The surface this nanobody covers is a cluster of loops on a cupredoxin family copper-binding protein from the Terrabacteria group. It mixes aromatic rings, small nonpolar side chains, a histidine and exposed backbone. All structures and effects on binding described here come from computation, with no measurement behind them.

The target sequence: MVLLAGCRAPAPTPTPQPSPTATLAPTPGPSPTAAPTSPPTPAPSAQQVSIEGFAFSPQTITVARGTTVVLTNKDAVPHTVTSDDSVFDSGSLAQGATYSYIFDQSGTFTYYCAFHPYMKGTVIVQ

The starting nanobody (VHH): QVQLVESGGGLVQAGGSLRLSCAASGSGFIIYLMGWYRQAPGKQRELVAAIVSSGRTFYADSVKGRFTISRDNAKNTVYLQMNSLKPGDTAVYYCNLEVLIGGEYARYWGQGTQVTVSS

Predicted structure:
Amino acid sequence: MVLLAGCRAPAPTPTPQPSPTATLAPTPGPSPTAAPTSPPTPAPSAQQVSIEGFAFSPQTITVARGTTVVLTNKDAVPHTVTSDDSVFDSGSLAQGATYSYIFDQSGTFTYYCAFHPYMKGTVIVQ
Amino acid sequence: QVQLVESGGGLVQAGGSLRLSCAASGSGFIIYLMGWYRQAPGKQRELVAAIVSSGRTFYADSVKGRFTISRDNAKNTVYLQMNSLKPGDTAVYYCNLEVLIGGEYARYWGQGTQVTVSS
Repeated sequence: MVLLAGCRAPAPTPTPQPSPTATLAPTPGPSPTAAPTSPPTPAPSAQQVSIEGFAFSPQTITVARGTTVVLTNKDAVPHTVTSDDSVFDSGSLAQGATYSYIFDQSGTFTYYCAFHPYMKGTVIVQ
Repeated sequence: QVQLVESGGGLVQAGGSLRLSCAASGSGFIIYLMGWYRQAPGKQRELVAAIVSSGRTFYADSVKGRFTISRDNAKNTVYLQMNSLKPGDTAVYYCNLEVLIGGEYARYWGQGTQVTVSS
């Protein structure tokens, strides 16, 4: 009498979110499976914005559709990159942390720091 | 461990002036930002002015040209000079302090001082 117990392992069903991934600062702390020692390689259309001195610099940028914008917090206090229209939100960025977003729709996108709402920035996508 | 002492509020006629001050006392903190917020009855607390450690200042649009924020680093004190006051400036004004204590970020709020502008 042969007993066949056919159990198929359930396939993993990832629900991928096309959210940008923040890159951690070079502070002590385990990065799980990300490439922990390399800075992210900018995409060919990347644009950099610094968060420093309670300001986004440059405050206004104009980019082509499909440009990746990379924002880096250089201040010791935390900041956010929070869109006025709720299209993107980095959450809290500690010193040295980065946030990336791909602008693939034309338009004008304003954003601010949720901790310091007087810190404002603008991305114009053409 | 950080105490904020606010002063300078009161009743003033429209067109008048007031000077608010807020002194931070305690030890073991590094000040990154000092500022003033206000809250009128039935409204959300809103920024009035802020000054960061570099000396850069920020103002709400409604107070630009009338209010001036300044600080005395030796006394850990922030001032708000309020000129050309309007009835719409009537609110409780709160001192705000952003600091690093032992390498950790923290925000502190004053207890509030009433400013009343009569027409």

Residues are numbered sequentially along each chain, without an antibody numbering scheme. At the start, all three binding loops, CDR1, CDR2 and CDR3, touch the target, and the binder's framework residue Leu47 rests against target Tyr118. Each round edits the incumbent, the best binder so far.

## Round 1: positions 32, 33 and 58

What comes of changing tyrosine 32 and leucine 33 to phenylalanine in CDR1, and phenylalanine 58 to proline in CDR2?

The variant ranks lower and is set aside. In the incumbent, Tyr32 lies against target Ala76 and Val77, Leu33 against target Phe54, and Phe58 against target Phe54 and Tyr118. The variant cannot be placed reliably, so its contacts are unknown, and no single edit can be blamed.

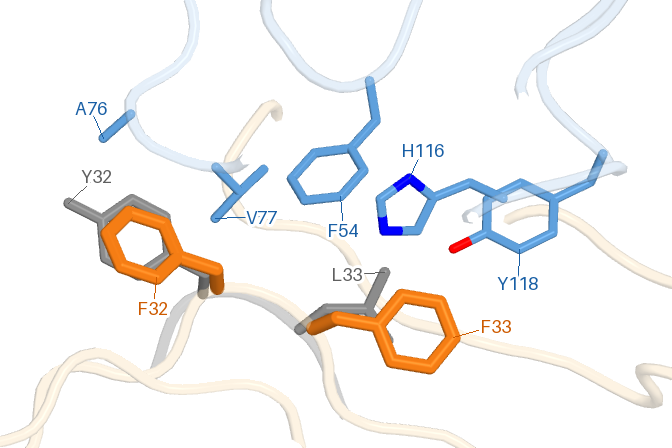
Tyrosine 32 and leucine 33 to phenylalanine, overlaid on the incumbent's pose, with old side chains gray, new ones orange, and target Phe54, Ala76, Val77, His116 and Tyr118 blue. The close-ups each come from a single predicted structure, whose polar contacts are dashed; the text follows the consensus of the predictions, so the two can differ.

## Round 2: position 58

How does phenylalanine 58 to leucine fare on its own?

It is predicted to bind far worse, and Phe58 stays. Leucine is hydrophobic too, but lacks the flat ring that meets target Phe54 and Tyr118. That shape may matter, though no dependable pose shows where the leucine goes.

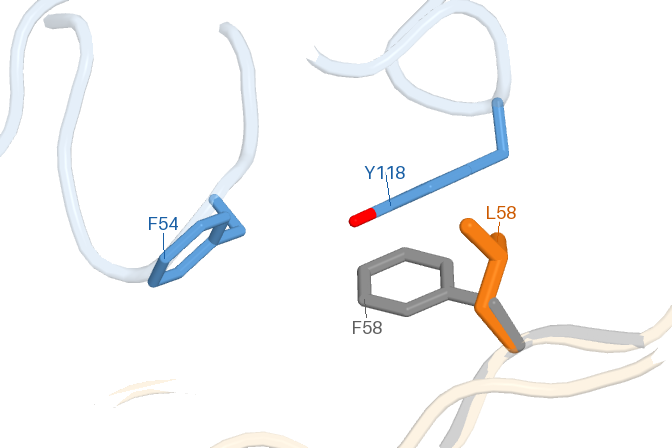
Phenylalanine 58 to leucine, overlaid on the incumbent's pose beside target Phe54 and Tyr118.

## Round 3: position 98

What does glutamate 98 to lysine do in CDR3?

The edit is predicted to destabilize the complex greatly and is dropped. Glu98 hydrogen-bonds to target His116, while the lysine variant has no trustworthy placement. Longer, positively charged and unable to accept a hydrogen bond, lysine is plausibly a poor partner for that histidine.

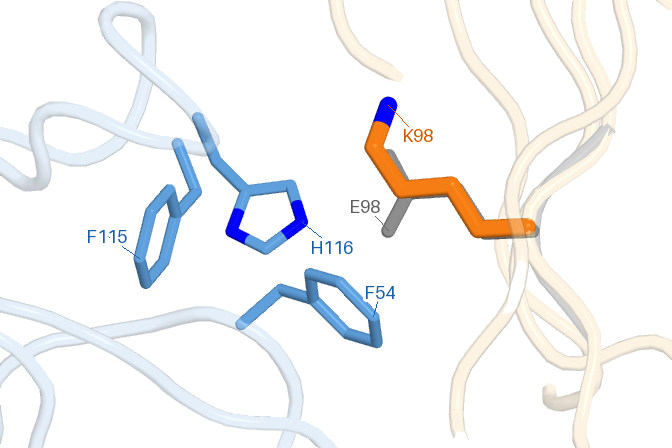
Glutamate 98 to lysine, overlaid on the incumbent's pose near target Phe54, Phe115 and His116.

## Round 4: position 58

And phenylalanine 58 to methionine?

This is predicted to diminish binding, so the incumbent stands. Methionine is flexible and nonpolar, but the pose is too uncertain to tell whether it reaches target Phe54 and Tyr118 as Phe58 does. Together with the leucine result, it suggests that these target rings prefer an aromatic neighbor.

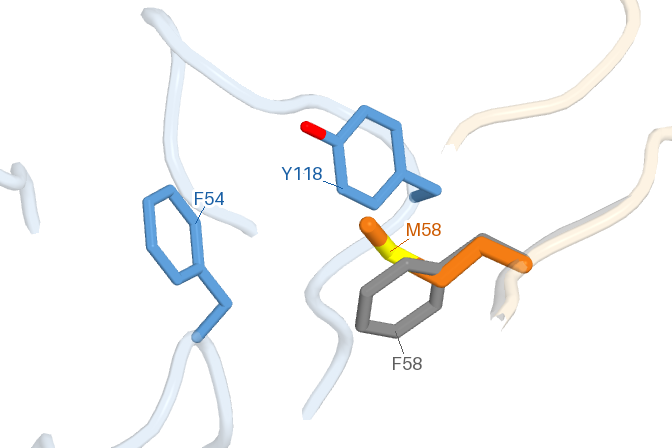
Phenylalanine 58 to methionine, overlaid on the incumbent's pose beside target Phe54 and Tyr118.

## Round 5: position 32

What follows from tyrosine 32 to leucine in CDR1?

The design ranks about the same, and Tyr32 is retained. Where tyrosine rests on target Ala76 and Val77, leucine only grazes target Phe54 and Val77. The binder shifts, bringing its Leu100 against target Ala76 and breaking the hydrogen bond from its Arg56 to the backbone of target Gly53. Gains and losses may roughly cancel.

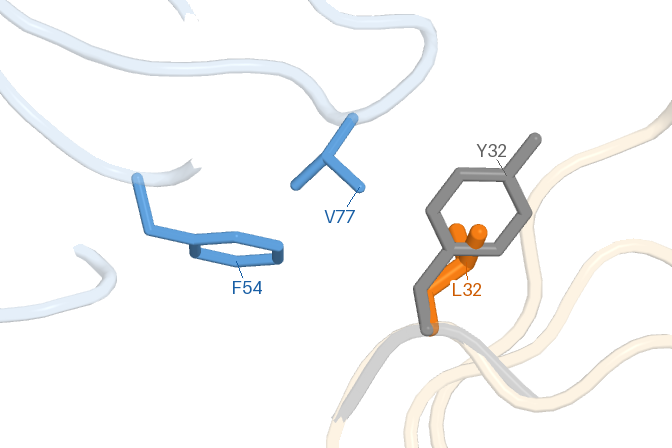
Tyrosine 32 to leucine near target Phe54 and Val77, with the old binder overlaid on the new pose.

## Round 6: positions 33, 52 and 56

How does leucine 33 to valine combine with two CDR2 edits, valine 52 to proline and arginine 56 to tyrosine?

The combination is predicted to bind worse and is discarded. In the incumbent, Leu33 and Val52 both touch target Phe54, and Arg56 bonds to the backbone of target Gly53. Shortening one side chain and constraining the CDR2 backbone could disturb that fit, but without a credible pose the cause stays open.

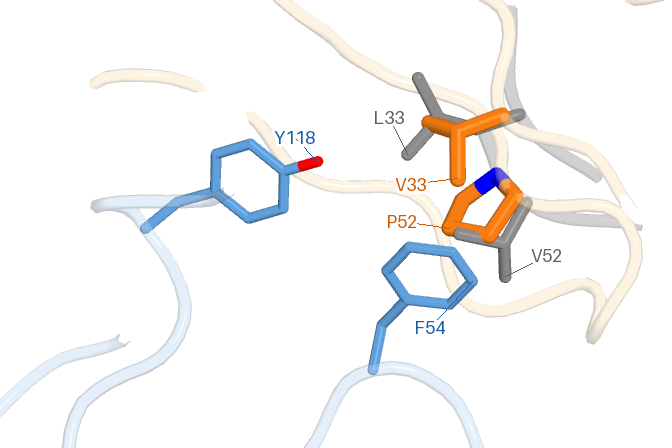
Leucine 33 to valine and valine 52 to proline, overlaid on the incumbent's pose near target Phe54 and Tyr118.

## Round 7: position 105

What is the effect of tyrosine 105 to phenylalanine in CDR3?

Predicted binding is essentially unchanged, and the edit is not adopted. Tyrosine contacts target Val77 and Pro78, whereas phenylalanine keeps only Pro78. The hydroxyl appears to contribute little on this nonpolar patch.

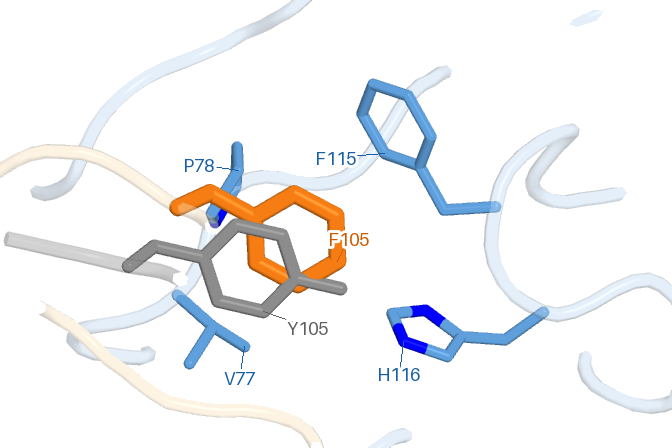
Tyrosine 105 to phenylalanine beside target Val77, Pro78, Phe115 and His116.

## Round 8: position 33

How does leucine 33 to glutamine fare in CDR1?

It is predicted to stabilize the complex, and the variant becomes the incumbent. Glutamine keeps leucine's contact with target Phe54, and also touches and hydrogen-bonds to target Tyr118. The likely advantage is a side chain whose carbon stem packs while its amide tip finds a polar partner. Elsewhere in the binder, Tyr32 gains contact with target Phe54 as Phe58 loses it, and Ala50 meets target Tyr118.

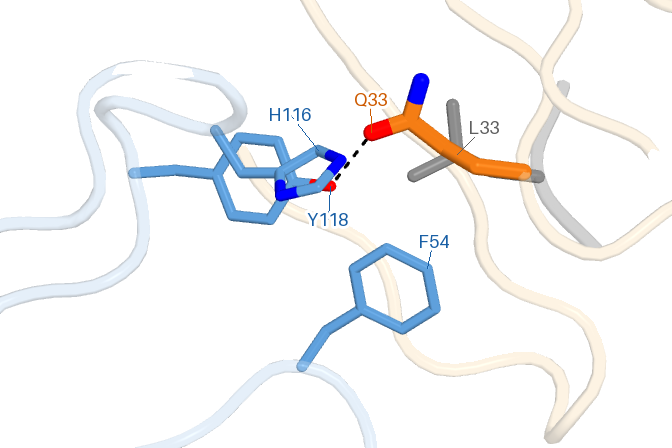
Leucine 33 to glutamine beside target Phe54, His116 and Tyr118.

## Round 9: positions 32, 100 and 105

What happens with tyrosine 32 to leucine, plus leucine 100 to phenylalanine and tyrosine 105 to isoleucine in CDR3?

The design ranks far lower, leaving the incumbent in place. Between them, the original residues cover target Phe54, Ala76, Val77 and Pro78, and no reliable arrangement emerges for their replacements. Leu32 alone is tolerated in round 5, which hints at the other edits or the combination, although the binder has since acquired Gln33.

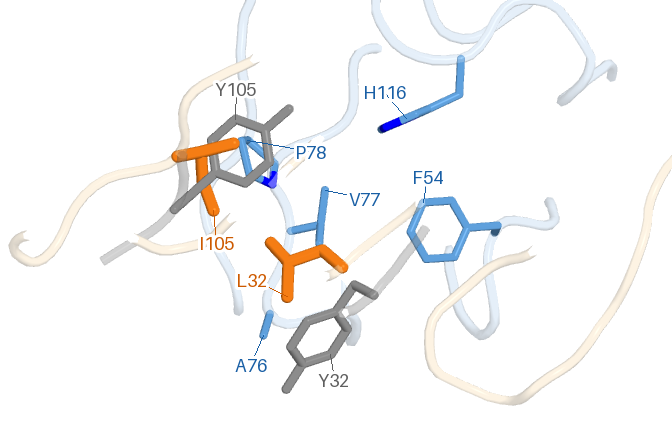
Tyrosine 32 to leucine and tyrosine 105 to isoleucine near target Phe54, Ala76, Val77, Pro78 and His116.

## Round 10: position 105

What about tyrosine 105 to tryptophan?

This edit is predicted to boost binding and is carried forward alongside Gln33. Tryptophan keeps the contacts with target Val77 and Pro78 and extends to target Phe115. Its larger double ring probably covers more of this hydrophobic patch, and the gain comes even though binder Tyr32 loses touch with target Phe54.

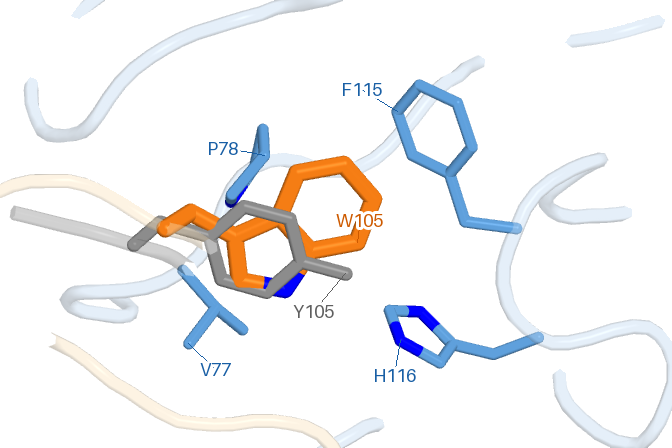
Tyrosine 105 to tryptophan beside target Val77, Pro78, Phe115 and His116.

## Round 11: positions 58, 98 and 102

What results from phenylalanine 58 to tyrosine, with glutamate 98 to aspartate and glycine 102 to asparagine in CDR3?

The variant is predicted to bind better, and all three edits enter the incumbent. Going into this round, Phe58 is modelled against target Phe54 and Tyr118. Tyrosine keeps the latter contact and hydrogen-bonds to the backbone of target Phe54, presumably through its added hydroxyl. Asp98, like the longer glutamate, touches and bonds to target His116, while position 102 makes no lasting contact before or after.

Binder Tyr32 also regains target Phe54, Gln33 reaches target His116, and Arg56 loses its bond to target Gly53. The new backbone bond is a plausible source of the gain, but the edits are not tested separately.

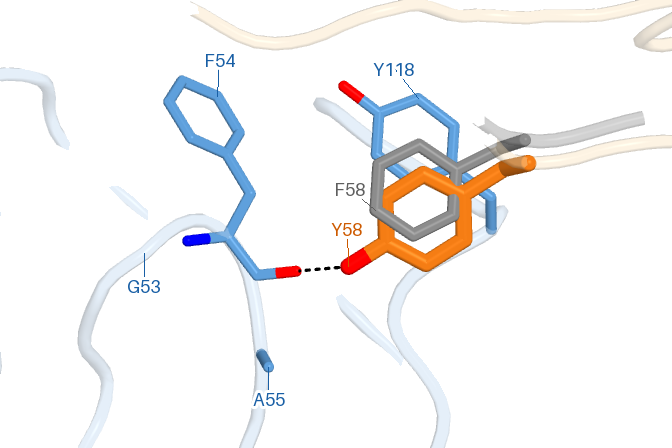
Phenylalanine 58 to tyrosine beside target Gly53, Phe54, Ala55 and Tyr118.

## Round 12: positions 33, 105 and 106

How does the design respond to glutamine 33 to aspartate, tryptophan 105 to tyrosine and, next door in CDR3, alanine 106 to glutamate?

The set is predicted to diminish binding sharply and is rejected. Asp33 still touches target Phe54 and bonds to target Tyr118, but misses target His116. Tyr105 gives up target Phe115, and neither residue at 106 steadily engages the target. Binder Val52 gains target Tyr118, and Arg56 bonds to the target backbone at Gly53 and Phe54, but the lost packing or added negative charge may outweigh these gains.

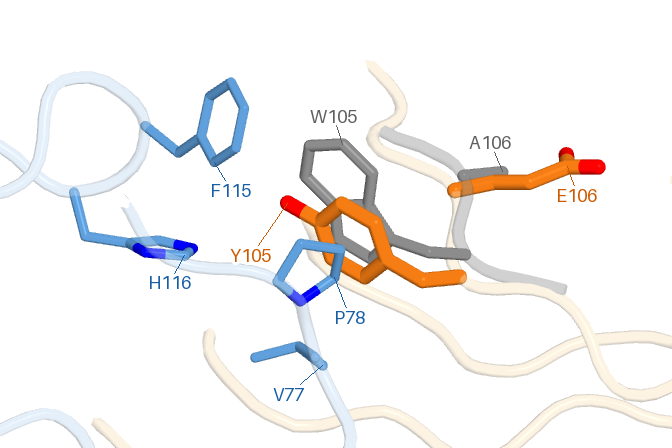
Tryptophan 105 to tyrosine and alanine 106 to glutamate near target Val77, Pro78, Phe115 and His116.

## Round 13: position 107

What does arginine 107 to tyrosine do in CDR3?

It ranks far lower, so Arg107 stays. Arginine lies against target Phe115 and hydrogen-bonds to its backbone, whereas tyrosine merely brushes target Arg8, Pro78 and Phe115. The pose shifts: binder Trp105 trades target Phe115 for Ala76, and binder Tyr32 leaves target Phe54 and Ala76. Arginine's long reach and backbone bond seem to help hold the binder in position.

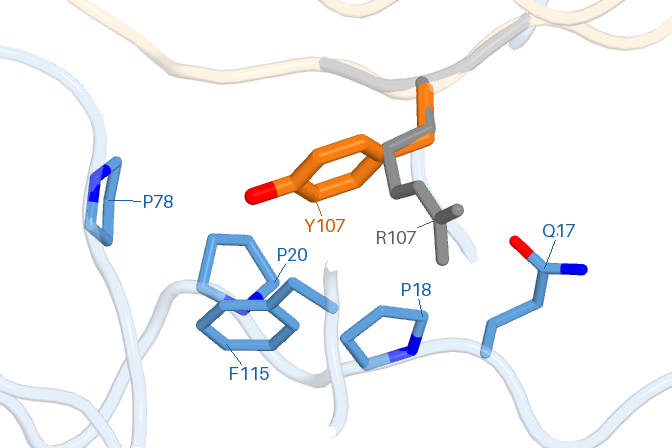
Arginine 107 to tyrosine with target Gln17, Pro18, Pro20, Pro78 and Phe115, the old binder overlaid on the new pose.

## Round 14: positions 33, 98 and 105

Where do glutamine 33 to glycine, aspartate 98 to glutamate and tryptophan 105 to tyrosine lead?

Together they are predicted to destabilize the complex severely, and none is kept. With no side chain, Gly33 forfeits glutamine's contacts with target Phe54, His116 and Tyr118. Glu98 retains the bond to target His116 but not the packing. Tyr105 keeps target Val77 and Pro78 and picks up target Leu3, but loses target Phe115. Any of these losses could contribute.

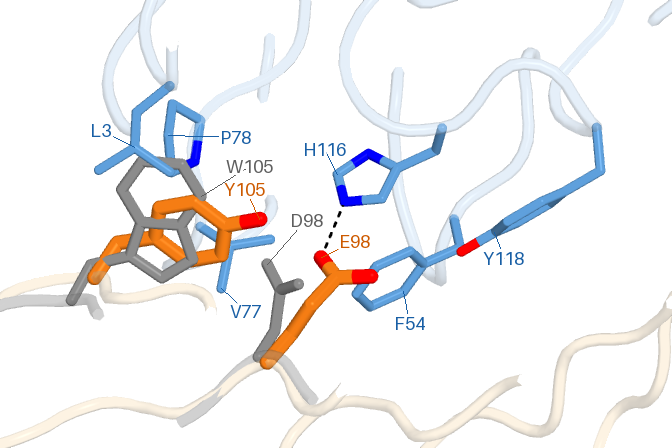
Tryptophan 105 to tyrosine and aspartate 98 to glutamate with target Leu3, Phe54, Val77, Pro78, His116 and Tyr118, the old binder overlaid on the new pose.

## Round 15: position 105

How does tryptophan 105 to threonine compare with the incumbent?

It is predicted to bind far worse, and Trp105 remains. Threonine still meets target Val77 and Pro78 but falls short of target Phe115, supporting the idea that this patch rewards a broad ring.

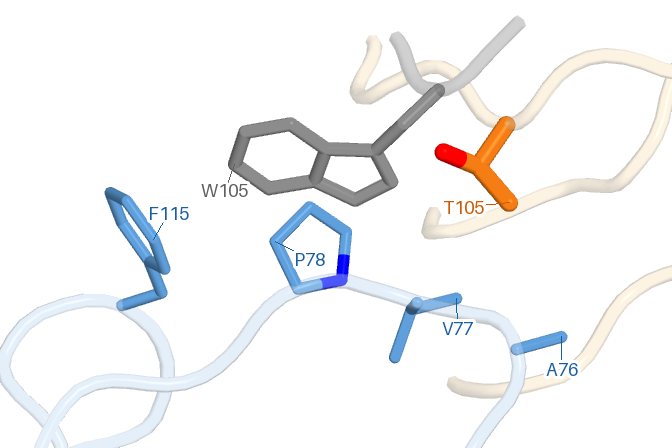
Tryptophan 105 to threonine beside target Ala76, Val77, Pro78 and Phe115.

## The resulting design

Which design leads overall?

The incumbent from round 11 ranks far higher than the start and has a confidently predicted interface. It carries Gln33, Tyr58, Asp98, Asn102 and Trp105.

Its sequence: QVQLVESGGGLVQAGGSLRLSCAASGSGFIIYQMGWYRQAPGKQRELVAAIVSSGRTYYADSVKGRFTISRDNAKNTVYLQMNSLKPGDTAVYYCNLDVLINGEWARYWGQGTQVTVSS

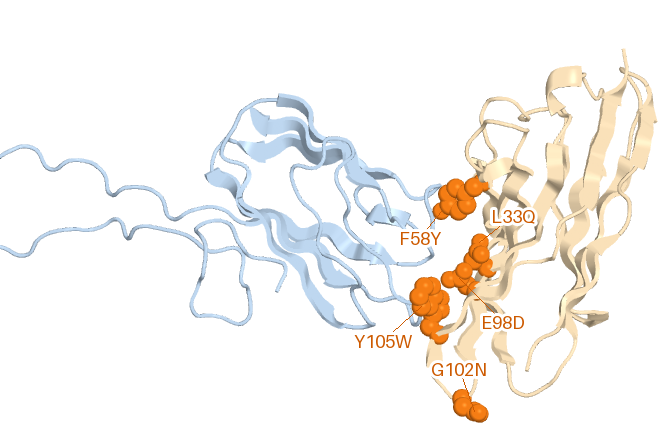
The whole final complex, with the target pale blue, the binder pale orange and side chains that differ from the start as orange spheres.

What does this target want from a binder?

Around target Phe54 and Tyr118, the predictions favor side chains that both pack and hydrogen-bond: glutamine at binder position 33 and an aromatic ring at 58, tyrosine in the best design. Binder Leu47, Ala50 and Val52 add nonpolar support, and Tyr32 extends across target Ala76 and Val77. Opposite target His116, the predictions favor an acidic residue at 98. For target Val77, Pro78 and Phe115, they favor tryptophan at 105, with arginine at 107 bonding to the target backbone. Single edits support Gln33, Trp105 and Arg107, whereas Tyr58, Asp98 and Asn102 are favored only as a group.

The predictions argue against leucine or methionine at binder position 58, lysine at 98, a small residue such as threonine at 105, and tyrosine at 107. Prolines in CDR2 and shorter residues at 33 also deserve caution, though they appear only alongside other edits.